Student: Which surface of the target does the binder cover?

Tutor: A mostly helical face of a vesicle transport v-SNARE N-terminal domain-containing protein from Gammaproteobacteria, where charged side chains lie beside histidine and tyrosine rings. The structures, and whether each edit helps or harms binding, are computed rather than measured.

Student: The target sequence is MSSEERKAFIERLKSRLDELDERIDEYESHAREAGSKAREEYHERLAEMRGRRKDLANKLDELRGAGEVQWKKLKREAEHTWDALQHSFNYFKSHFK

The starting binder is SFSDEEIFRNLKPSEHDLLLALVAESGDFDAYERMKGQSPQQAFLSLLAWGRQSPEKAAVAEKFKRAVRIRLAQ

I'll name edits by binder position. What does L20->Y do?

Tutor: L20, in the binder's second helix, rests against target H87. The predicted effect is positive, so Y20 stays. It also meets H87, perhaps with a broader surface, while binder Y32 gains contact with target D83 and binder E33 hydrogen-bonds to target H80.

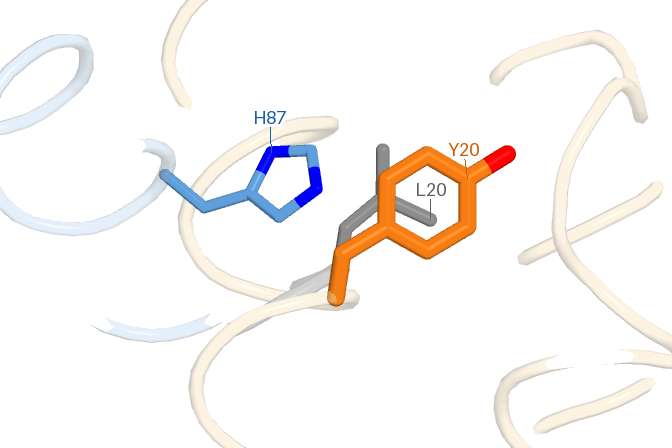
L20->Y beside H87, with the old side chain gray, the new one orange and target residues blue. Each close-up shows one of several predicted models, with close polar atoms joined by dashes; a bond that most other predictions lack is treated as absent in the text.

Student: And D17->N?

Tutor: D17, on the same helix, hydrogen-bonds to target H87 and lies against H87, N90 and Y91. The design is a poorer predicted binder, so D17 remains. Asparagine removes the charge but makes the same contacts, which leave the drop unexplained.

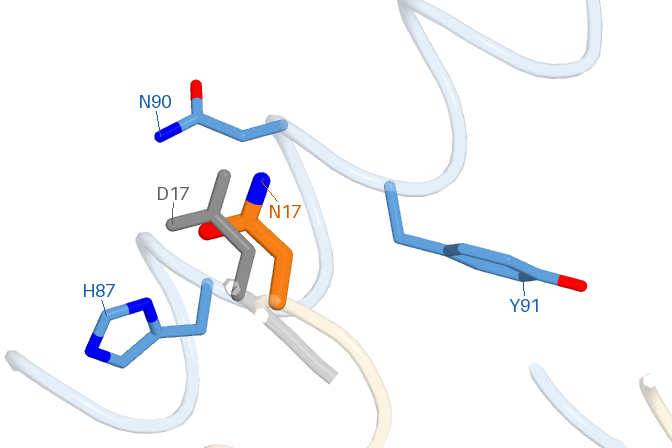
D17->N with target H87, N90 and Y91.

Student: What about E33->D?

Tutor: E33, in the third helix, has that hydrogen bond to target H80. This design comes out ahead in the prediction and becomes the best design so far. D33 keeps the bond, and both it and binder D30 form salt bridges with target R76. The shorter acid probably positions its charge better.

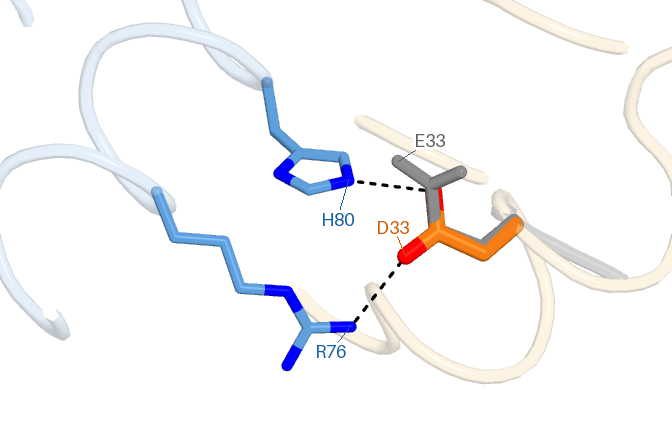
E33->D with target R76 and H80.

Student: How does A24->E fare?

Tutor: A24, in the second helix, touches target A84. The edit is predicted to be strongly deleterious and is dropped. E24 gains a salt bridge and backbone hydrogen bond with target R52 and touches H80 and A84, but binder A21 leaves H87. Partly burying an acid may cost more than the bridge repays.

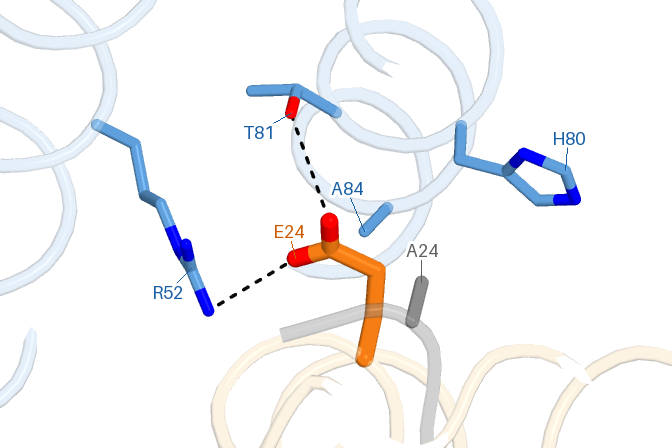
A24->E with target R52, H80, T81 and A84.

Student: Suppose D17->N, A24->M, F29->Y and K63->R come together.

Tutor: D17 and A24 sit as before. F29, in the third helix, leans on target E77 and H80, and K63, in the fifth, pairs with target E48 near the like-charged R45. The combination is superior by the score, and all four edits carry forward.

N17 keeps the old contacts. M24 spreads across target H80, D83 and A84, with a backbone hydrogen bond to R52. Y29 stays on H80 and also bonds to R52, while R63 pairs with E41. Binder L18 reaches E41 too, and binder Q74 bonds to R39, though binder A21 and E25 leave H87 and R52, respectively. No single edit can take the credit, especially as D17->N alone was unfavorable.

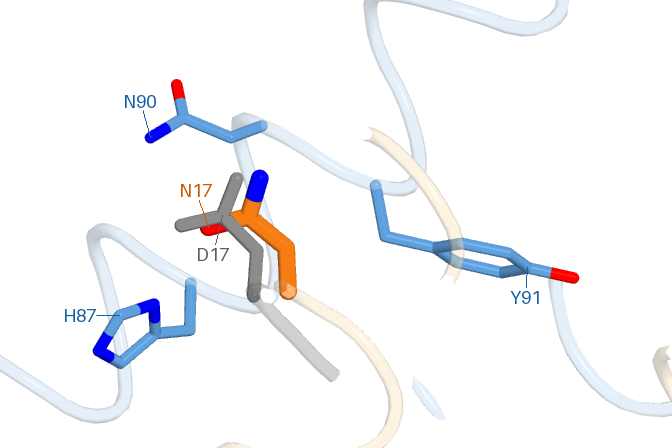
D17->N with target H87, N90 and Y91.

Student: From there, what does N17->Y do?

Tutor: N17 hydrogen-bonds to target H87 and nestles against H87, N90 and Y91. The design falls far behind in the prediction. Tyrosine touches the same residues without the hydrogen bond, while binder S14 loses target Y91 and binder Q74 loses R39. The ring may be too bulky here.

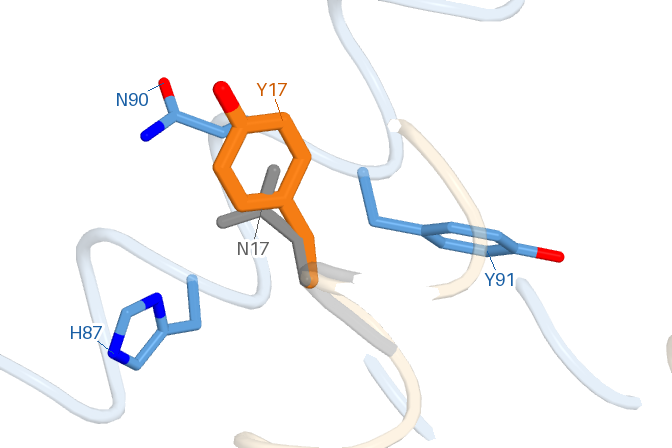
N17->Y with target H87, N90 and Y91.

Student: And N17->H?

Tutor: This replaces the same asparagine, bonded to target H87. The predicted effect is negative, so N17 stays. Histidine preserves the local contacts, although binder Q74 again loses target R39. The hydrogen bond alone seems insufficient, and compactness may matter too.

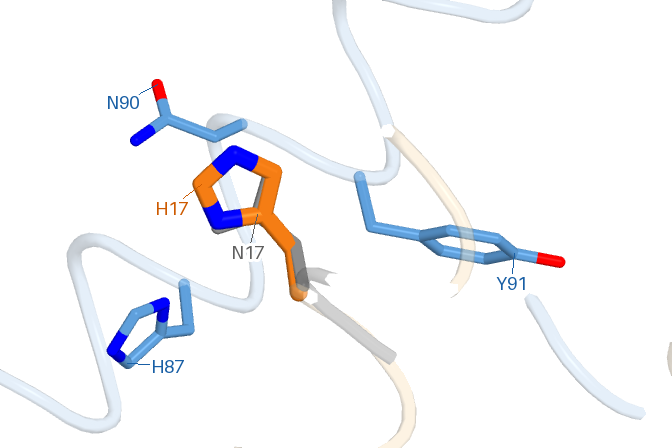
N17->H with target H87, N90 and Y91.

Student: What happens with L18->D?

Tutor: L18, in the second helix, lies against target E41 and Y91. The design is a much poorer predicted binder. D18 retains only Y91. Binder N17 gains a bond to the H87 backbone, but it and S14 lose Y91, and M24 loses its bond to R52. An acid probably suits this spot near E41 less than a hydrophobic side chain.

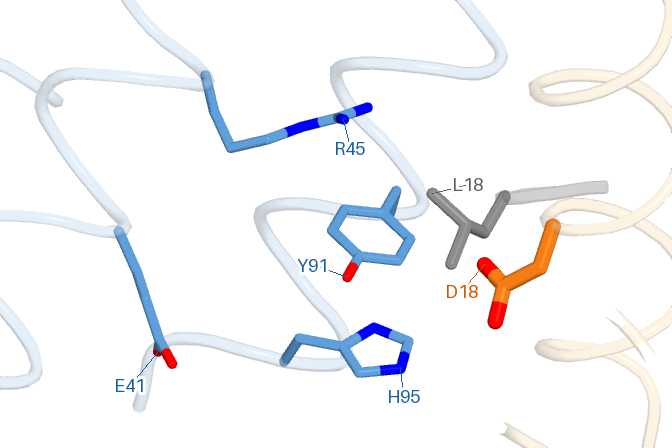
L18->D with target E41, R45, Y91 and H95.

Student: What about L18->D with Y29->E, R63->K and Q74->L?

Tutor: Besides the L18 contacts, these involve Y29 on target R52 and H80, R63 paired with E41, and the loop residue Q74 bonded to R39. The set is predicted to be strongly deleterious and is discarded. No reliable binding arrangement emerges. L18->D was harmful alone, but the other edits' shares are unknown.

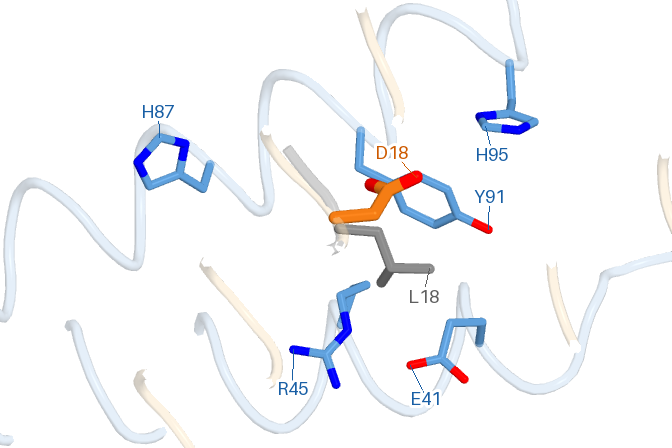
L18->D, overlaid on the earlier design's pose, with target E41, R45, H87, Y91 and H95.

Student: How does Y32->W do?

Tutor: Y32, in the third helix, sits against target H80, D83 and H87, hydrogen-bonding to the latter two. The design is far inferior by the score, and the binder's placement becomes uncertain. Tryptophan is larger and probably cannot reproduce those bonds.

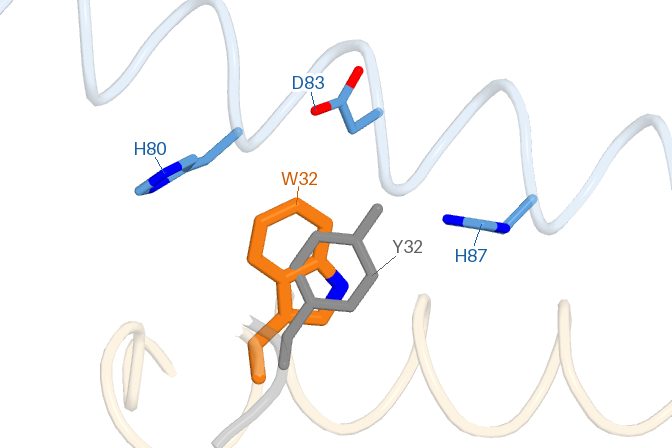
Y32->W with target H80, D83 and H87.

Student: And Y32->F?

Tutor: That removes just the hydroxyl from the tyrosine bonded to target D83 and H87. The predicted effect is strongly negative, again without a trustworthy pose. Since the ring remains, the hydroxyl's hydrogen bonds look central.

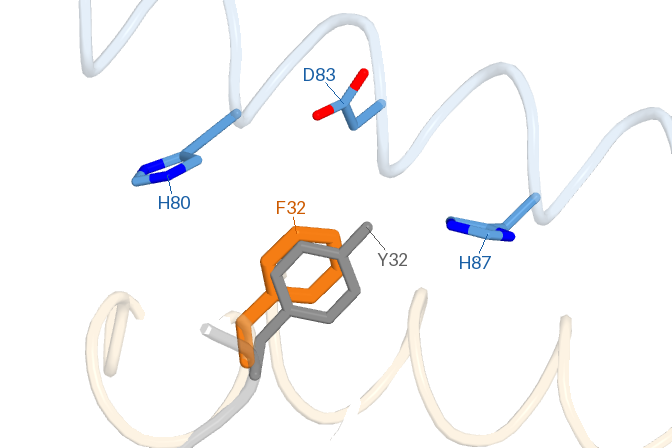
Y32->F with target H80, D83 and H87.

Student: What of Y32->N?

Tutor: A small amide replaces the tyrosine lying across target H80, D83 and H87. This comes out far behind in the prediction, with no dependable docking, so Y32 stays. Asparagine can hydrogen-bond, but likely lacks the reach and packing surface.

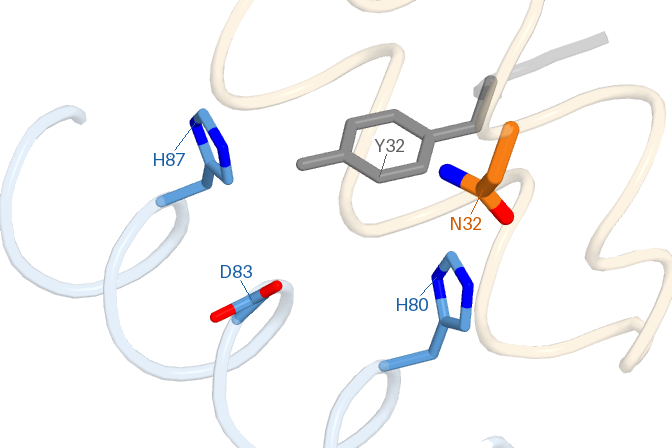
Y32->N with target H80, D83 and H87.

Student: Take L18->R, L22->A, M24->F and Y32->L together.

Tutor: L18 touches target E41 and Y91, and L22, on the same helix, only grazes E41 and R45. M24 and Y32 share H80 and D83, bonding to R52 and to D83 and H87, respectively. The design is a much poorer predicted binder and is set aside. Its position on the target is unresolved. Losing Y32 could suffice, but these edits cannot be separated.

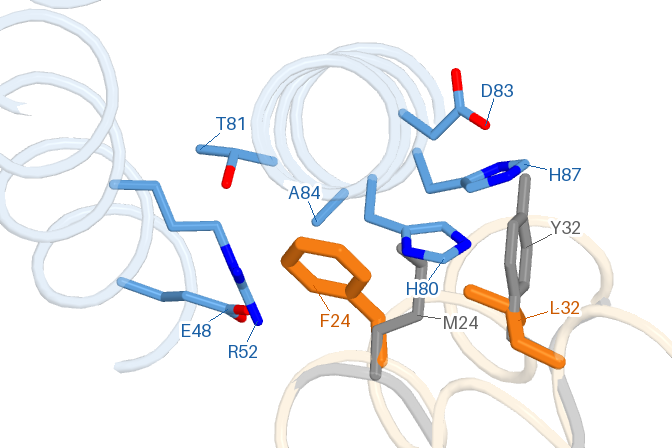
M24->F and Y32->L, overlaid on the earlier design's pose, with target E48, R52, H80, T81, D83, A84 and H87.

Student: What does E25->Y do?

Tutor: E25, in the second helix, forms a salt bridge with target R45, touches E48 and sits near the like-charged E44. The edit is predicted to be strongly deleterious, so E25 stays. The binder shifts, with Y25 against target E48, R52 and A84 and bonded to S88. Binder R63 and R66 gain salt bridges, but L18 leaves E41, and M24 and Y29 lose their bonds to R52. Accommodating the ring seemingly sacrifices a better arrangement.

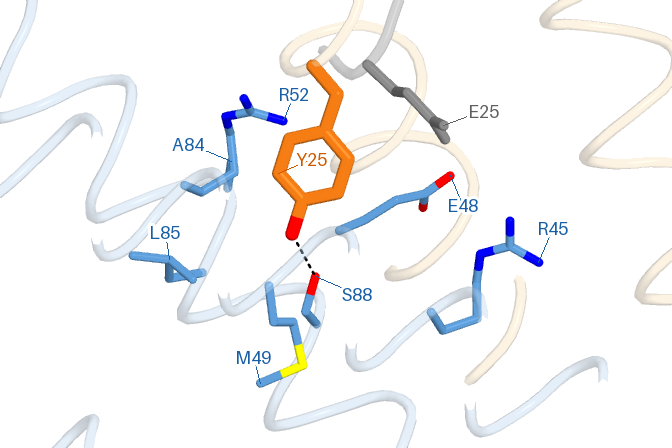
E25->Y with target R45, E48, M49, R52, A84, L85 and S88.

Student: And Y29->Q?

Tutor: Y29 rests on target H80 and hydrogen-bonds to R52. The design is far inferior by the score and yields no convincing pose. Phenylalanine served here earlier, so the missing ring is the likelier cause.

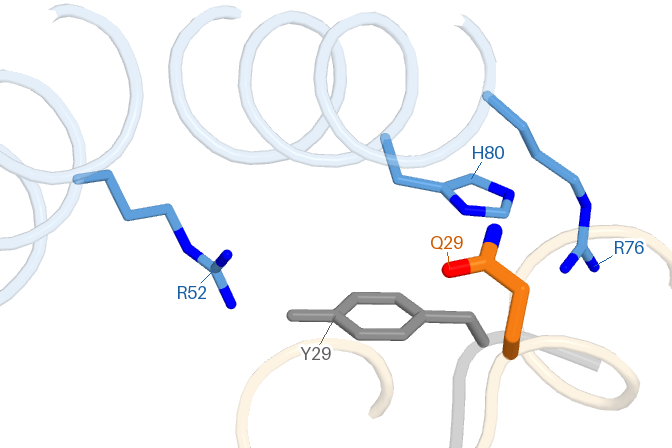
Y29->Q, overlaid on the earlier design's pose, with target R52, R76 and H80.

Student: How about R63->Q?

Tutor: R63 pairs with target E41, close to R45. The predicted effect is negative, so arginine remains. Q63 finds no lasting partner, binder L18 leaves E41 and binder Q74 leaves R39. The salt bridge probably outweighs repulsion from R45.

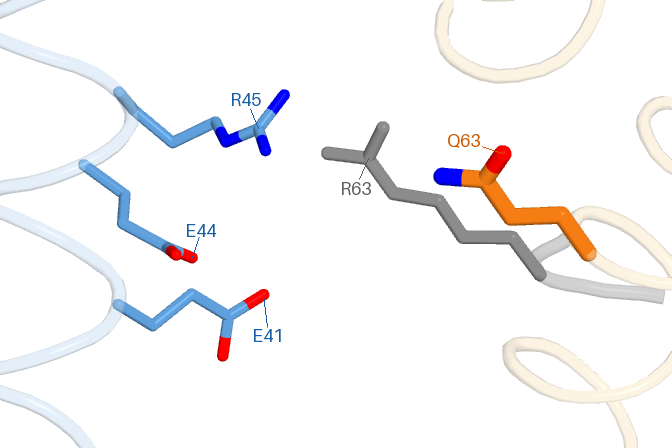
R63->Q with target E41, E44 and R45.

Student: What about L22->F, M24->L, R63->W and Q74->A?

Tutor: L22 brushes target E41 and R45, M24 covers H80, D83 and A84 and bonds to R52, R63 pairs with E41, and Q74 bonds to R39. The design lands far behind the best design so far in the prediction. L24 keeps the packing without the R52 bond, while F22, W63 and A74 make no persistent contact. Binder L18 also loses E41, and Y29 loses R52. The lost polar links may add up, though no edit is isolated.

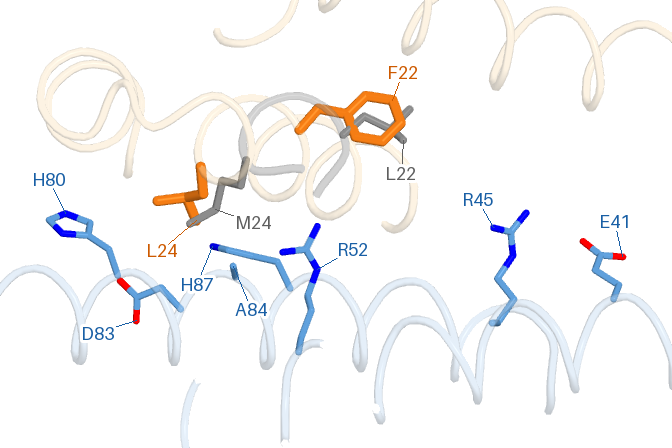
M24->L and L22->F with target E41, R45, R52, H80, D83, A84 and H87.

Student: Which design is best overall?

Tutor: The one carrying D17->N, L20->Y, A24->M, F29->Y, E33->D and K63->R. It is a far better predicted binder than the start, with a confidently modelled interface. Its sequence is SFSDEEIFRNLKPSEHNLLYALVMESGDYDAYDRMKGQSPQQAFLSLLAWGRQSPEKAAVAERFKRAVRIRLAQ

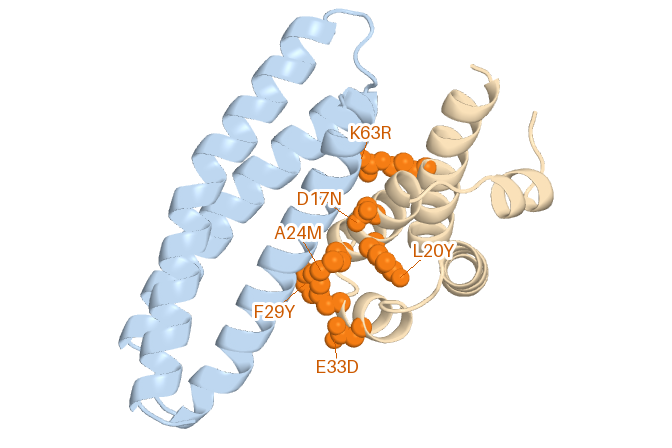
The final complex, with the target pale blue, the binder pale orange and side chains that differ from the start as orange spheres.

Student: So what does this target want from a binder?

Tutor: The predictions favor a core built around target H80, D83 and H87. Binder position 32 needs tyrosine, ring and hydroxyl alike, supported by an aromatic ring at 29, tyrosine at 20 and a compact hydrogen-bonding residue at 17. Leucine suits 18, against target Y91, and methionine fits at 24, though it was only tried alongside other edits.

Around that core, they favor complementary charges: aspartates at binder 30 and 33 for target R76, glutamate at 25 for R45, and arginine at 63 for E41. They disfavor acids at 18 and 24, rings at 17 and 25, and removing the charge at 63. A new salt bridge is not enough when the edit disturbs the surrounding fit.